# Exploring a nanobody interface with a DUF4160 protein

The target is a bacterial DUF4160 domain-containing protein.

Target sequence: MPSLFQIGSYKVFFWSNENNEPIHVHISKGKPAANATKVWLTSGGGCVLANNNGKIPQKELNELLEIIAAQYFLICSEWKEHFCTEEIAYYC

Starting nanobody, numbered sequentially rather than by an antibody scheme: QLQLVESGGGLVQAGGSLRLSCTASGSTYNMGWFRQGPGKEREFVAVISSSGSLSYYVDSVKGRFTISRDNAKNTLYLQMNSLKSEDTAVYYCAASSKPYGAYDYWGKGTRVTVSS

Backbone model:
Amino acid sequence: MPSLFQIGSYKVFFWSNENNEPIHVHISKGKPAANATKVWLTSGGGCVLANNNGKIPQKELNELLEIIAAQYFLICSEWKEHFCTEEIAYYC
Amino acid sequence: QLQLVESGGGLVQAGGSLRLSCTASGSTYNMGWFRQGPGKEREFVAVISSSGSLSYYVDSVKGRFTISRDNAKNTLYLQMNSLKSEDTAVYYCAASSKPYGAYDYWGKGTRVTVSS
Repeated sequence: MPSLFQIGSYKVFFWSNENNEPIHVHISKGKPAANATKVWLTSGGGCVLANNNGKIPQKELNELLEIIAAQYFLICSEWKEHFCTEEIAYYC
Repeated sequence: QLQLVESGGGLVQAGGSLRLSCTASGSTYNMGWFRQGPGKEREFVAVISSSGSLSYYVDSVKGRFTISRDNAKNTLYLQMNSLKSEDTAVYYCAASSKPYGAYDYWGKGTRVTVSS
């Protein structure tokens, strides 16, 4: 499981076995969990919430989405390296 | 067109401090600092959310650098303490024009030189 970065008490990561999935990250408070909040990276250069199963308070979630979007290219680079791919699939 | 202008760069001895500023010509969302050292690729330094309440740093500057912003002045700051020769670089301000978008505006940079 690649952990991309930690922001306050939150970890941003993606699971190591998500081959051929559209690019996304998860957010968890503390330890990564199977029901972590999910965020799609978009083909237009930003991000959009897939679900908030981790029940992150909305104000904090909005701030985290801003930082994830700011780190767009770093996330894309780490995804390509981890899954050994030159092409990124996008859900949206 | 949004314009970003950095200032505050200069020559400083190792262990010293500098404060960089970046003034935006209008409102922005995310803002951040990047740097490019001699012979190196541009690297991420720090980012701050549009409200100023959340920030993130590259590991090599944690505890030494502080990013902040004054939205009334459309100004981003980087307080750099305990400077090392490895911090020598041109520092660039970056901003997003969209609430959940990647950086799409960049400044021309301000040079920081840390002498030993």

All structures and binding effects here are computed predictions, not measurements.

## 1. L54M

Q: How does L54M, in the binder's CDR2 region, compare with the starting design?

A: It ranks higher and becomes the baseline. Met54 touches the same target residues as Leu54: Ile7 on a strand, and Glu63, Leu64 and Ile67 on a helix. The contacts alone do not explain the gain, though flexible methionine may fit this largely hydrophobic patch better.

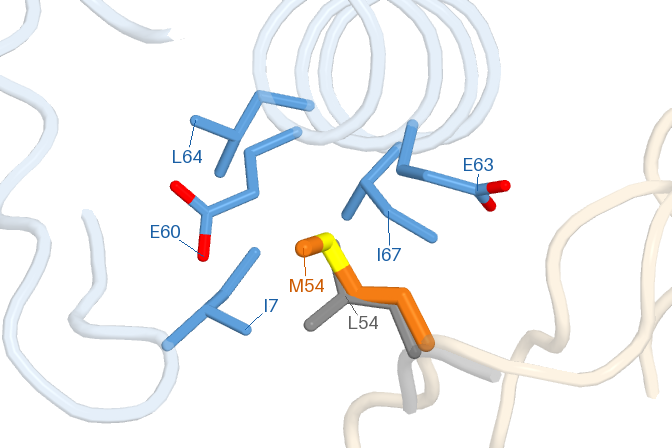
L54M beside target Ile7, Glu60, Glu63, Leu64 and Ile67, with the old side chain gray, the new one orange and target residues blue. In every panel, a dashed line is a polar contact in that particular model; the text follows the consensus of the predictions, so the two can differ.

## 2. S49R

Q: What happens when S49R puts a long, positive side chain into CDR2?

A: The candidate ranks far lower. Arg49 trades serine's hydrogen bond to target Glu63 for a salt bridge with Glu66. Contacts also rearrange elsewhere, with binder Phe44, Val47 and Ser51 losing partners. Arginine's bulk may disturb the fit despite its complementary charge.

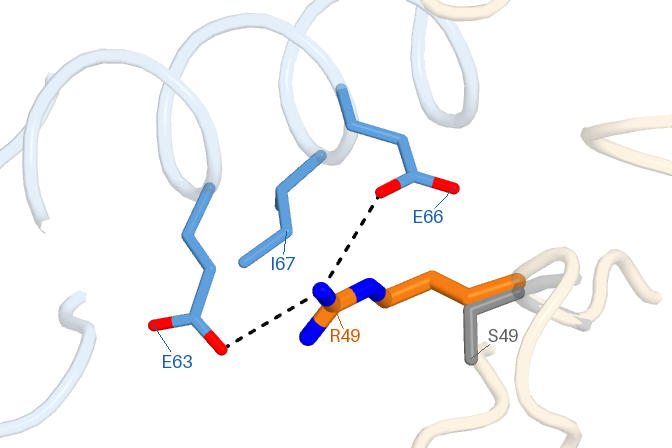
S49R near target Glu63, Glu66 and Ile67, with the old binder laid onto the new pose.

## 3. Y56M/Y100T

Q: What comes of replacing two tyrosines with Y56M/Y100T?

A: The pair is predicted to be damaging. Met56 keeps target Phe5 but exchanges Ile7 for Gln71. Thr100 retains the backbone hydrogen bond to target Cys47, yet loses tyrosine's contacts with Asn62 and Glu66. Either missing ring could be responsible.

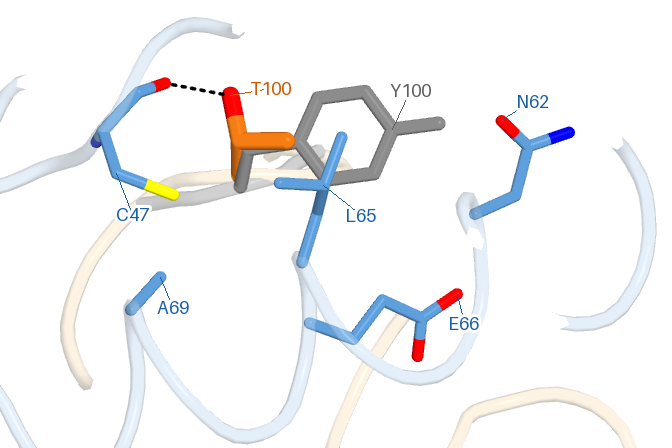
Y100T with target Cys47, Asn62, Leu65, Glu66 and Ala69.

## 4. S53R

Q: How does arginine fare elsewhere in CDR2, as S53R?

A: It ranks about the same, so the baseline stays. Serine's hydrogen bond to target Glu63 becomes a salt bridge. The added attraction may be offset by the cost of desolvating charges and ordering a long side chain.

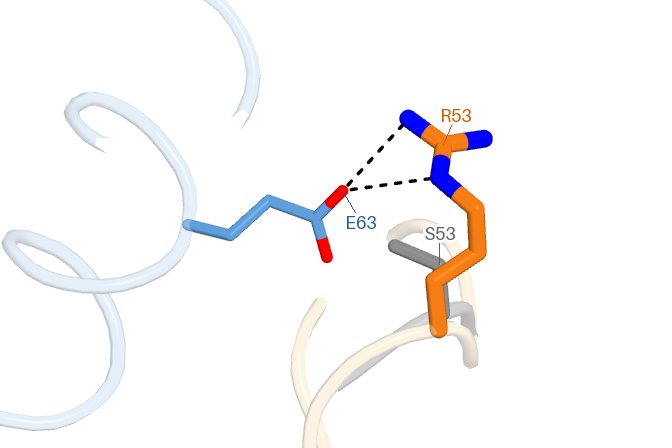
S53R next to target Glu63.

## 5. S50H/S51N

Q: What if two neighboring serines grow, through S50H/S51N?

A: This ranks far below the baseline. Asn51 still hydrogen-bonds to target Glu63, but His50 holds target Glu66 only through its backbone. Losing the bond from Ser50's hydroxyl is a plausible cause, although this candidate cannot separate the mutations.

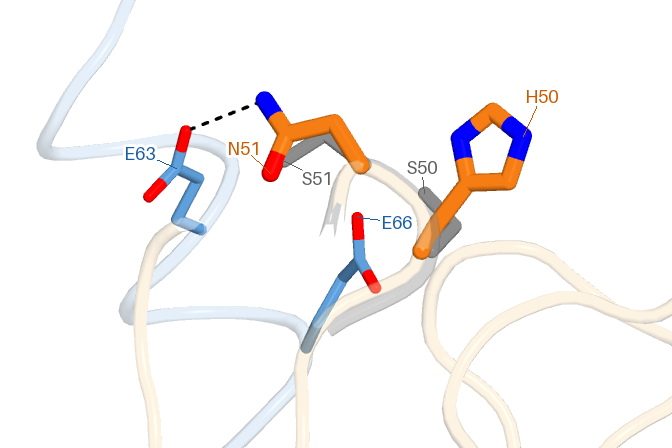
S50H/S51N facing target Glu63 and Glu66.

## 6. N30R/V47F/S53E

Q: Where does N30R/V47F/S53E, adding two charges and a ring, rank?

A: Far lower. The binder cannot be placed reliably, so its new contacts are unknown. In the baseline, Asn30 bonds to target Glu66's backbone, Val47 touches target Ile67 and Ala70, and Ser53 bonds to target Glu63. Crowding, or repulsion between binder Glu53 and target Glu63, might contribute.

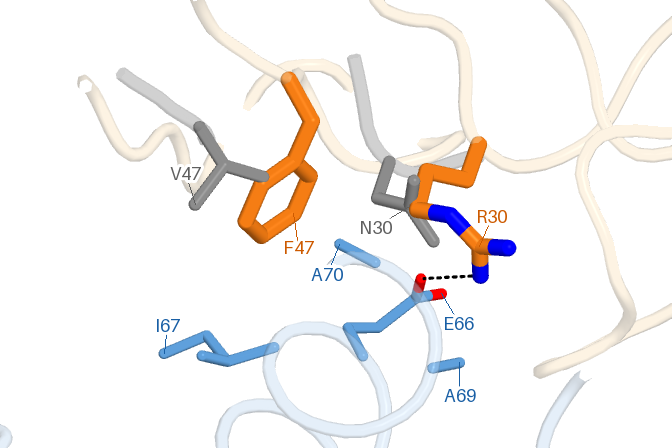
N30R/V47F with target Glu66, Ile67, Ala69 and Ala70.

## 7. N30S/V47W/S53A

Q: What does N30S/V47W/S53A do at those same positions?

A: It is predicted to be tolerated, ranking level with the baseline, and is not kept. Trp47 lies against target Ile7, Glu66 and Ile67, while binder Ser30 and Ala53 give up their hydrogen bonds. New packing may balance those losses, and position 47 can evidently hold a large ring in this setting.

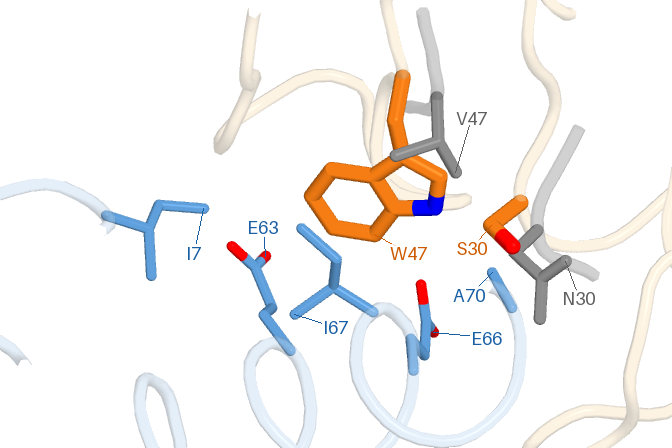
N30S/V47W among target Ile7, Glu63, Glu66, Ile67 and Ala70.

## 8. S49K/Y56L

Q: How does the design respond to S49K/Y56L?

A: It ranks much lower, with no dependable binding arrangement. The mutations remove the Ser49 hydroxyl that bonds to target Glu63 and the Tyr56 ring that covers target Phe5 and Ile7. Lysine may be too long here, as arginine seems to be, but Y56L could also matter.

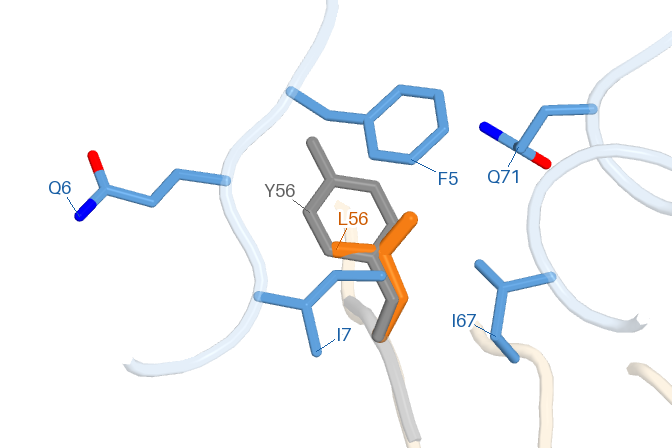
Y56L laid onto the earlier pose, near target Phe5, Gln6, Ile7, Ile67 and Gln71.

## 9. Y100K

Q: What is the effect of Y100K, in CDR3?

A: The mutation is predicted to be damaging. Lys100 preserves the backbone bond to target Cys47 and contact with Leu65, but loses Asn62 and Glu66. A broad ring apparently covers this stretch of target helix better than a slender chain does.

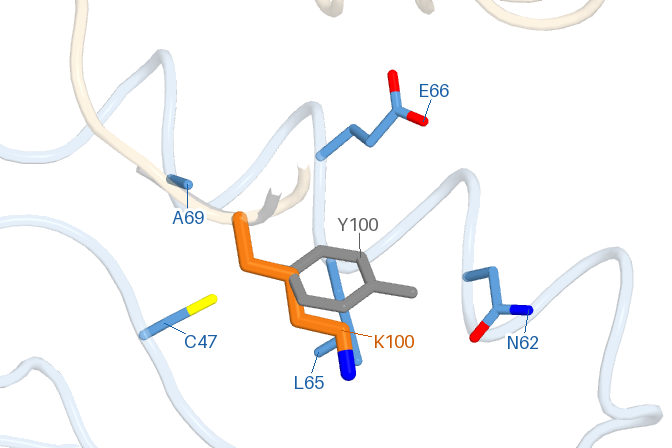
Y100K beside target Cys47, Asn62, Leu65, Glu66 and Ala69.

## 10. S50W

Q: Where does S50W leave the design?

A: It ranks lower. As with histidine, the backbone bond to target Glu66 survives and the side-chain bond disappears. Tryptophan gains no contact in return, suggesting that a small hydroxyl suits this carboxylate better.

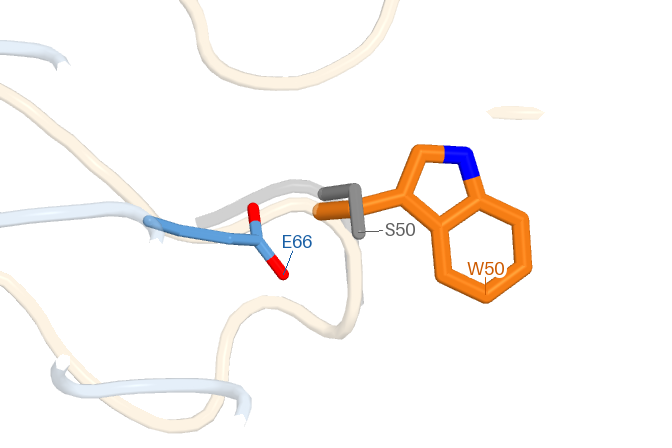
S50W alongside target Glu66.

## 11. S49N/A102P

Q: What follows from changing CDR2 and CDR3 with S49N/A102P?

A: The combination is predicted to be strongly damaging. Asn49 bonds to target Glu66 instead of Glu63, and binder Ser50 and Ser51 each lose hydrogen bonding. Pro102 reaches target Phe73 but loses alanine's backbone bond to target Gly45, consistent with proline's lack of an amide hydrogen. Both disruptions may count.

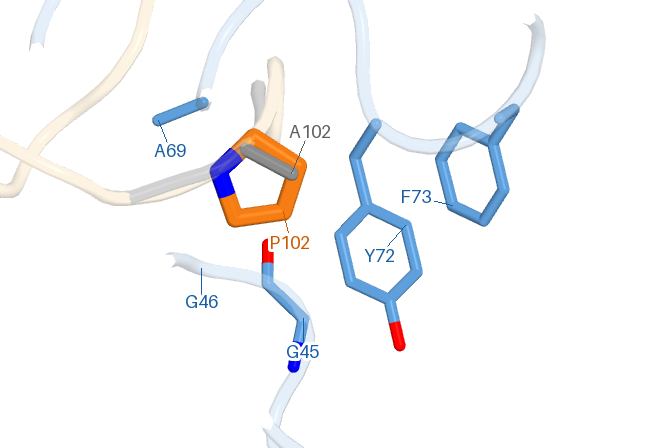
A102P with target Gly45, Gly46, Ala69, Tyr72 and Phe73.

## 12. S49T/S53G

Q: How does S49T/S53G compare with the baseline?

A: It ranks higher, and both mutations are carried forward. Thr49 keeps the hydrogen bond to target Glu63 and also nestles against Glu63, Glu66 and Ile67. Binder Gly53 only grazes target Glu63. Threonine's extra methyl may fill a small gap, though glycine's backbone freedom could also help.

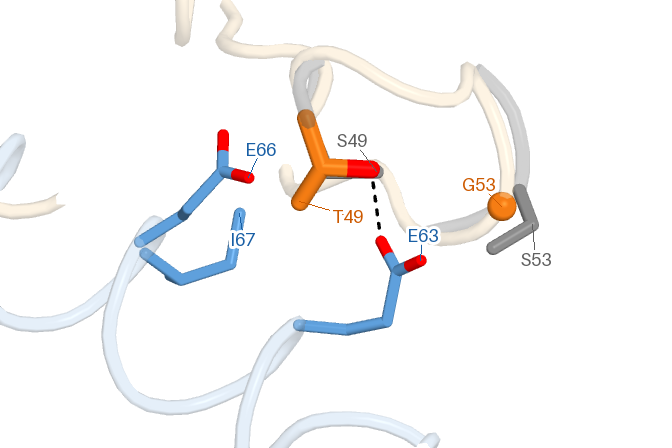
S49T/S53G against target Glu63, Glu66 and Ile67.

## 13. T49R/A102Y

Q: What happens when T49R/A102Y enlarges two side chains?

A: The candidate ranks far lower, and its position on the target is uncertain. It replaces Thr49, fitted against the target helix, and Ala102, which touches target Tyr72. The result agrees with the earlier arginine at position 49, but tyrosine may add crowding of its own.

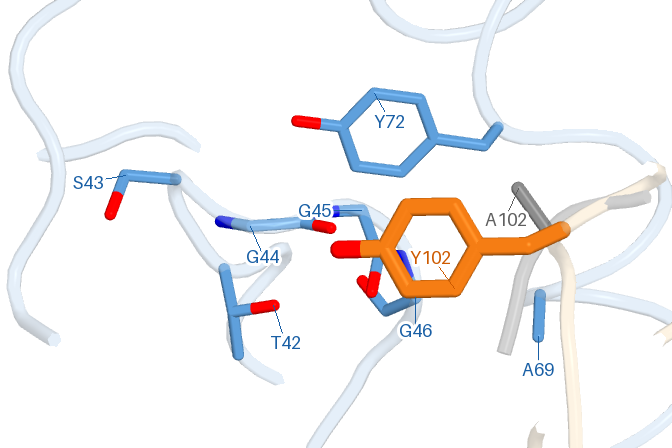
A102Y laid onto the earlier pose, near target Thr42 through Gly46, Ala69 and Tyr72.

## 14. T49G/Y100W/Y103R

Q: How does T49G/Y100W/Y103R fare?

A: It is predicted to be severely damaging. Gly49 loses the bond to target Glu63 and nearly all of threonine's packing. Trp100 keeps tyrosine's partners, while Arg103 bonds to target Ala70's backbone instead of resting against that residue. Position 49 shows the clearest loss, though its effect is not isolated.

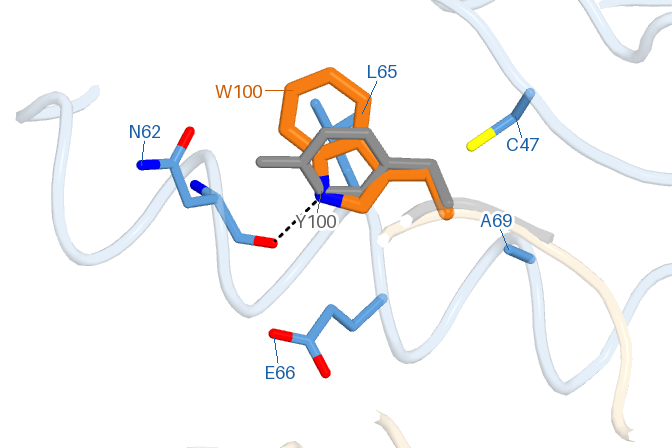
Y100W near target Cys47, Asn62, Leu65, Glu66 and Ala69.

## 15. S50D

Q: What does a small acidic residue do in S50D?

A: The design ranks lower. Asp50 keeps only the backbone bond to target Glu66, since a carboxylate cannot donate a hydrogen bond as serine does. Histidine, tryptophan and aspartate all lose this interaction, pointing to the missing hydroxyl rather than size alone.

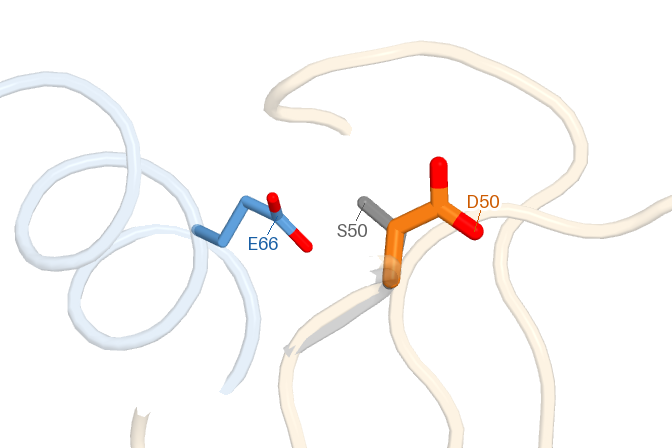
S50D opposite target Glu66.

## 16. N30P/G101H/Y103F

Q: What results from N30P/G101H/Y103F, spanning CDR1 and CDR3?

A: The set is predicted to be advantageous and joins the baseline. Pro30 leans on target Glu66 in place of a hydrogen bond. His101 bonds to target Gly44's backbone and touches Gly45, where the binder's glycine made little contact. Phe103 keeps target Ala70. Proline may also stiffen its loop, but no single mutation can take the credit.

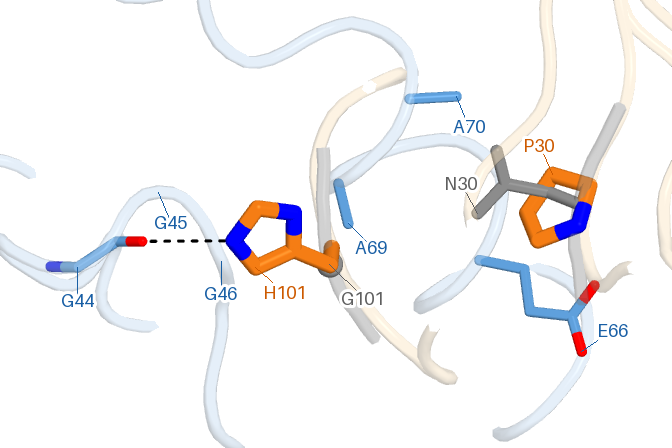
N30P/G101H with target Gly44, Gly45, Gly46, Glu66, Ala69 and Ala70.

## 17. H101T

Q: What if H101T replaces the new histidine?

A: The ranking is essentially unchanged, and the baseline keeps His101. Thr101 loses the bond to target Gly44 and merely brushes the surface, so that bond appears dispensable.

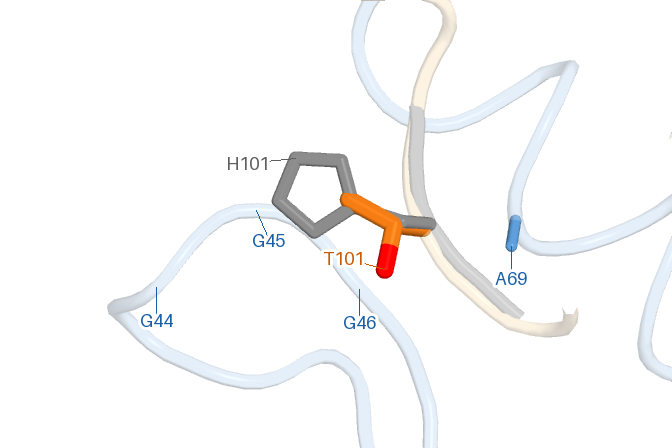
H101T beside target Gly44, Gly45, Gly46 and Ala69.

## 18. S51D/Y100E

Q: How do the two negative charges of S51D/Y100E affect the design?

A: It ranks lower. Asp51 gains a salt bridge to target Lys59, but sits close to the like-charged Glu63, with which serine formed a hydrogen bond. Binder Thr49 and Met54 also lose their bonds to that glutamate. Glu100 loses target Asn62 and Glu66. Repulsion and reduced packing could both contribute.

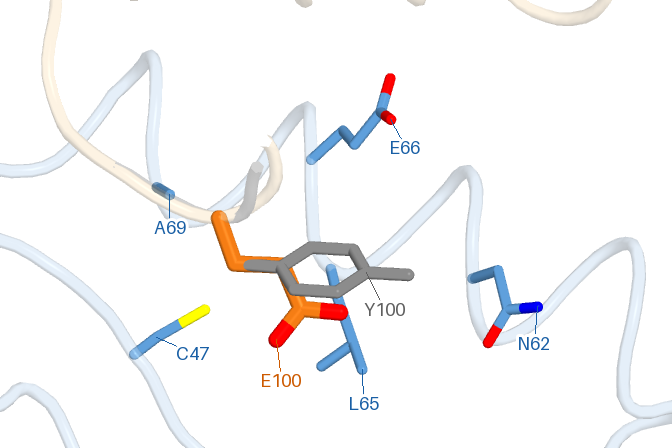
Y100E facing target Cys47, Asn62, Leu65, Glu66 and Ala69.

## What this target wants

The best design is candidate 16, which carries N30P/S49T/S53G/L54M/G101H/Y103F and ranks far higher than the start.

Final sequence: QLQLVESGGGLVQAGGSLRLSCTASGSTYPMGWFRQGPGKEREFVAVITSSGGMSYYVDSVKGRFTISRDNAKNTLYLQMNSLKSEDTAVYYCAASSKPYHAFDYWGKGTRVTVSS

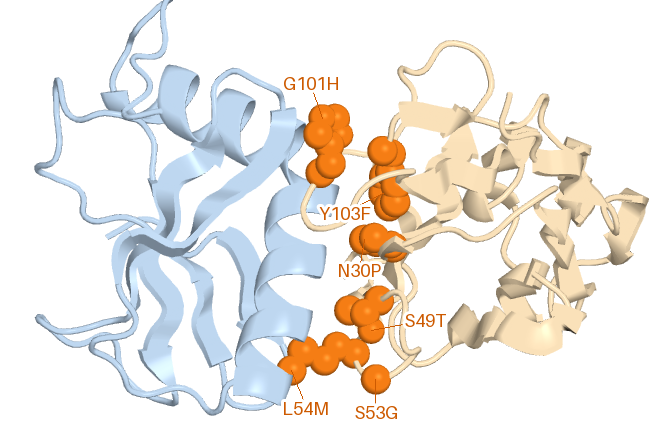
The final complex, with the target pale blue, the binder pale orange and side chains that differ from the start as orange spheres.

The predictions favor small hydroxyl side chains against the target's helical glutamates: binder Thr49 and Ser51 for Glu63, and binder Ser50 for Glu66. Beside them, they favor flexible, hydrophobic Met54 over target Ile7 and Leu64, and the retention of aromatic Tyr56 over target Phe5 and Ile7.

In CDR3, the favored design has Tyr100 spanning target Asn62, Leu65 and Glu66, small Ala102 beside target Tyr72 and Phe73, and a ring at 103 over target Ala70. Binder positions 100 and 102 also make backbone bonds to target Cys47 and Gly45. Binder positions 53 and 101 are more permissive.

The predictions argue against long, positive residues at binder position 49, replacing Ser50, and removing the ring at 100. From combined mutations only, they also caution against glycine or asparagine at 49, an acid at 51 or 53, and proline or tyrosine at 102. On this acidic helix, close fit and well-placed hydrogen bonds appear to matter more than opposite charge.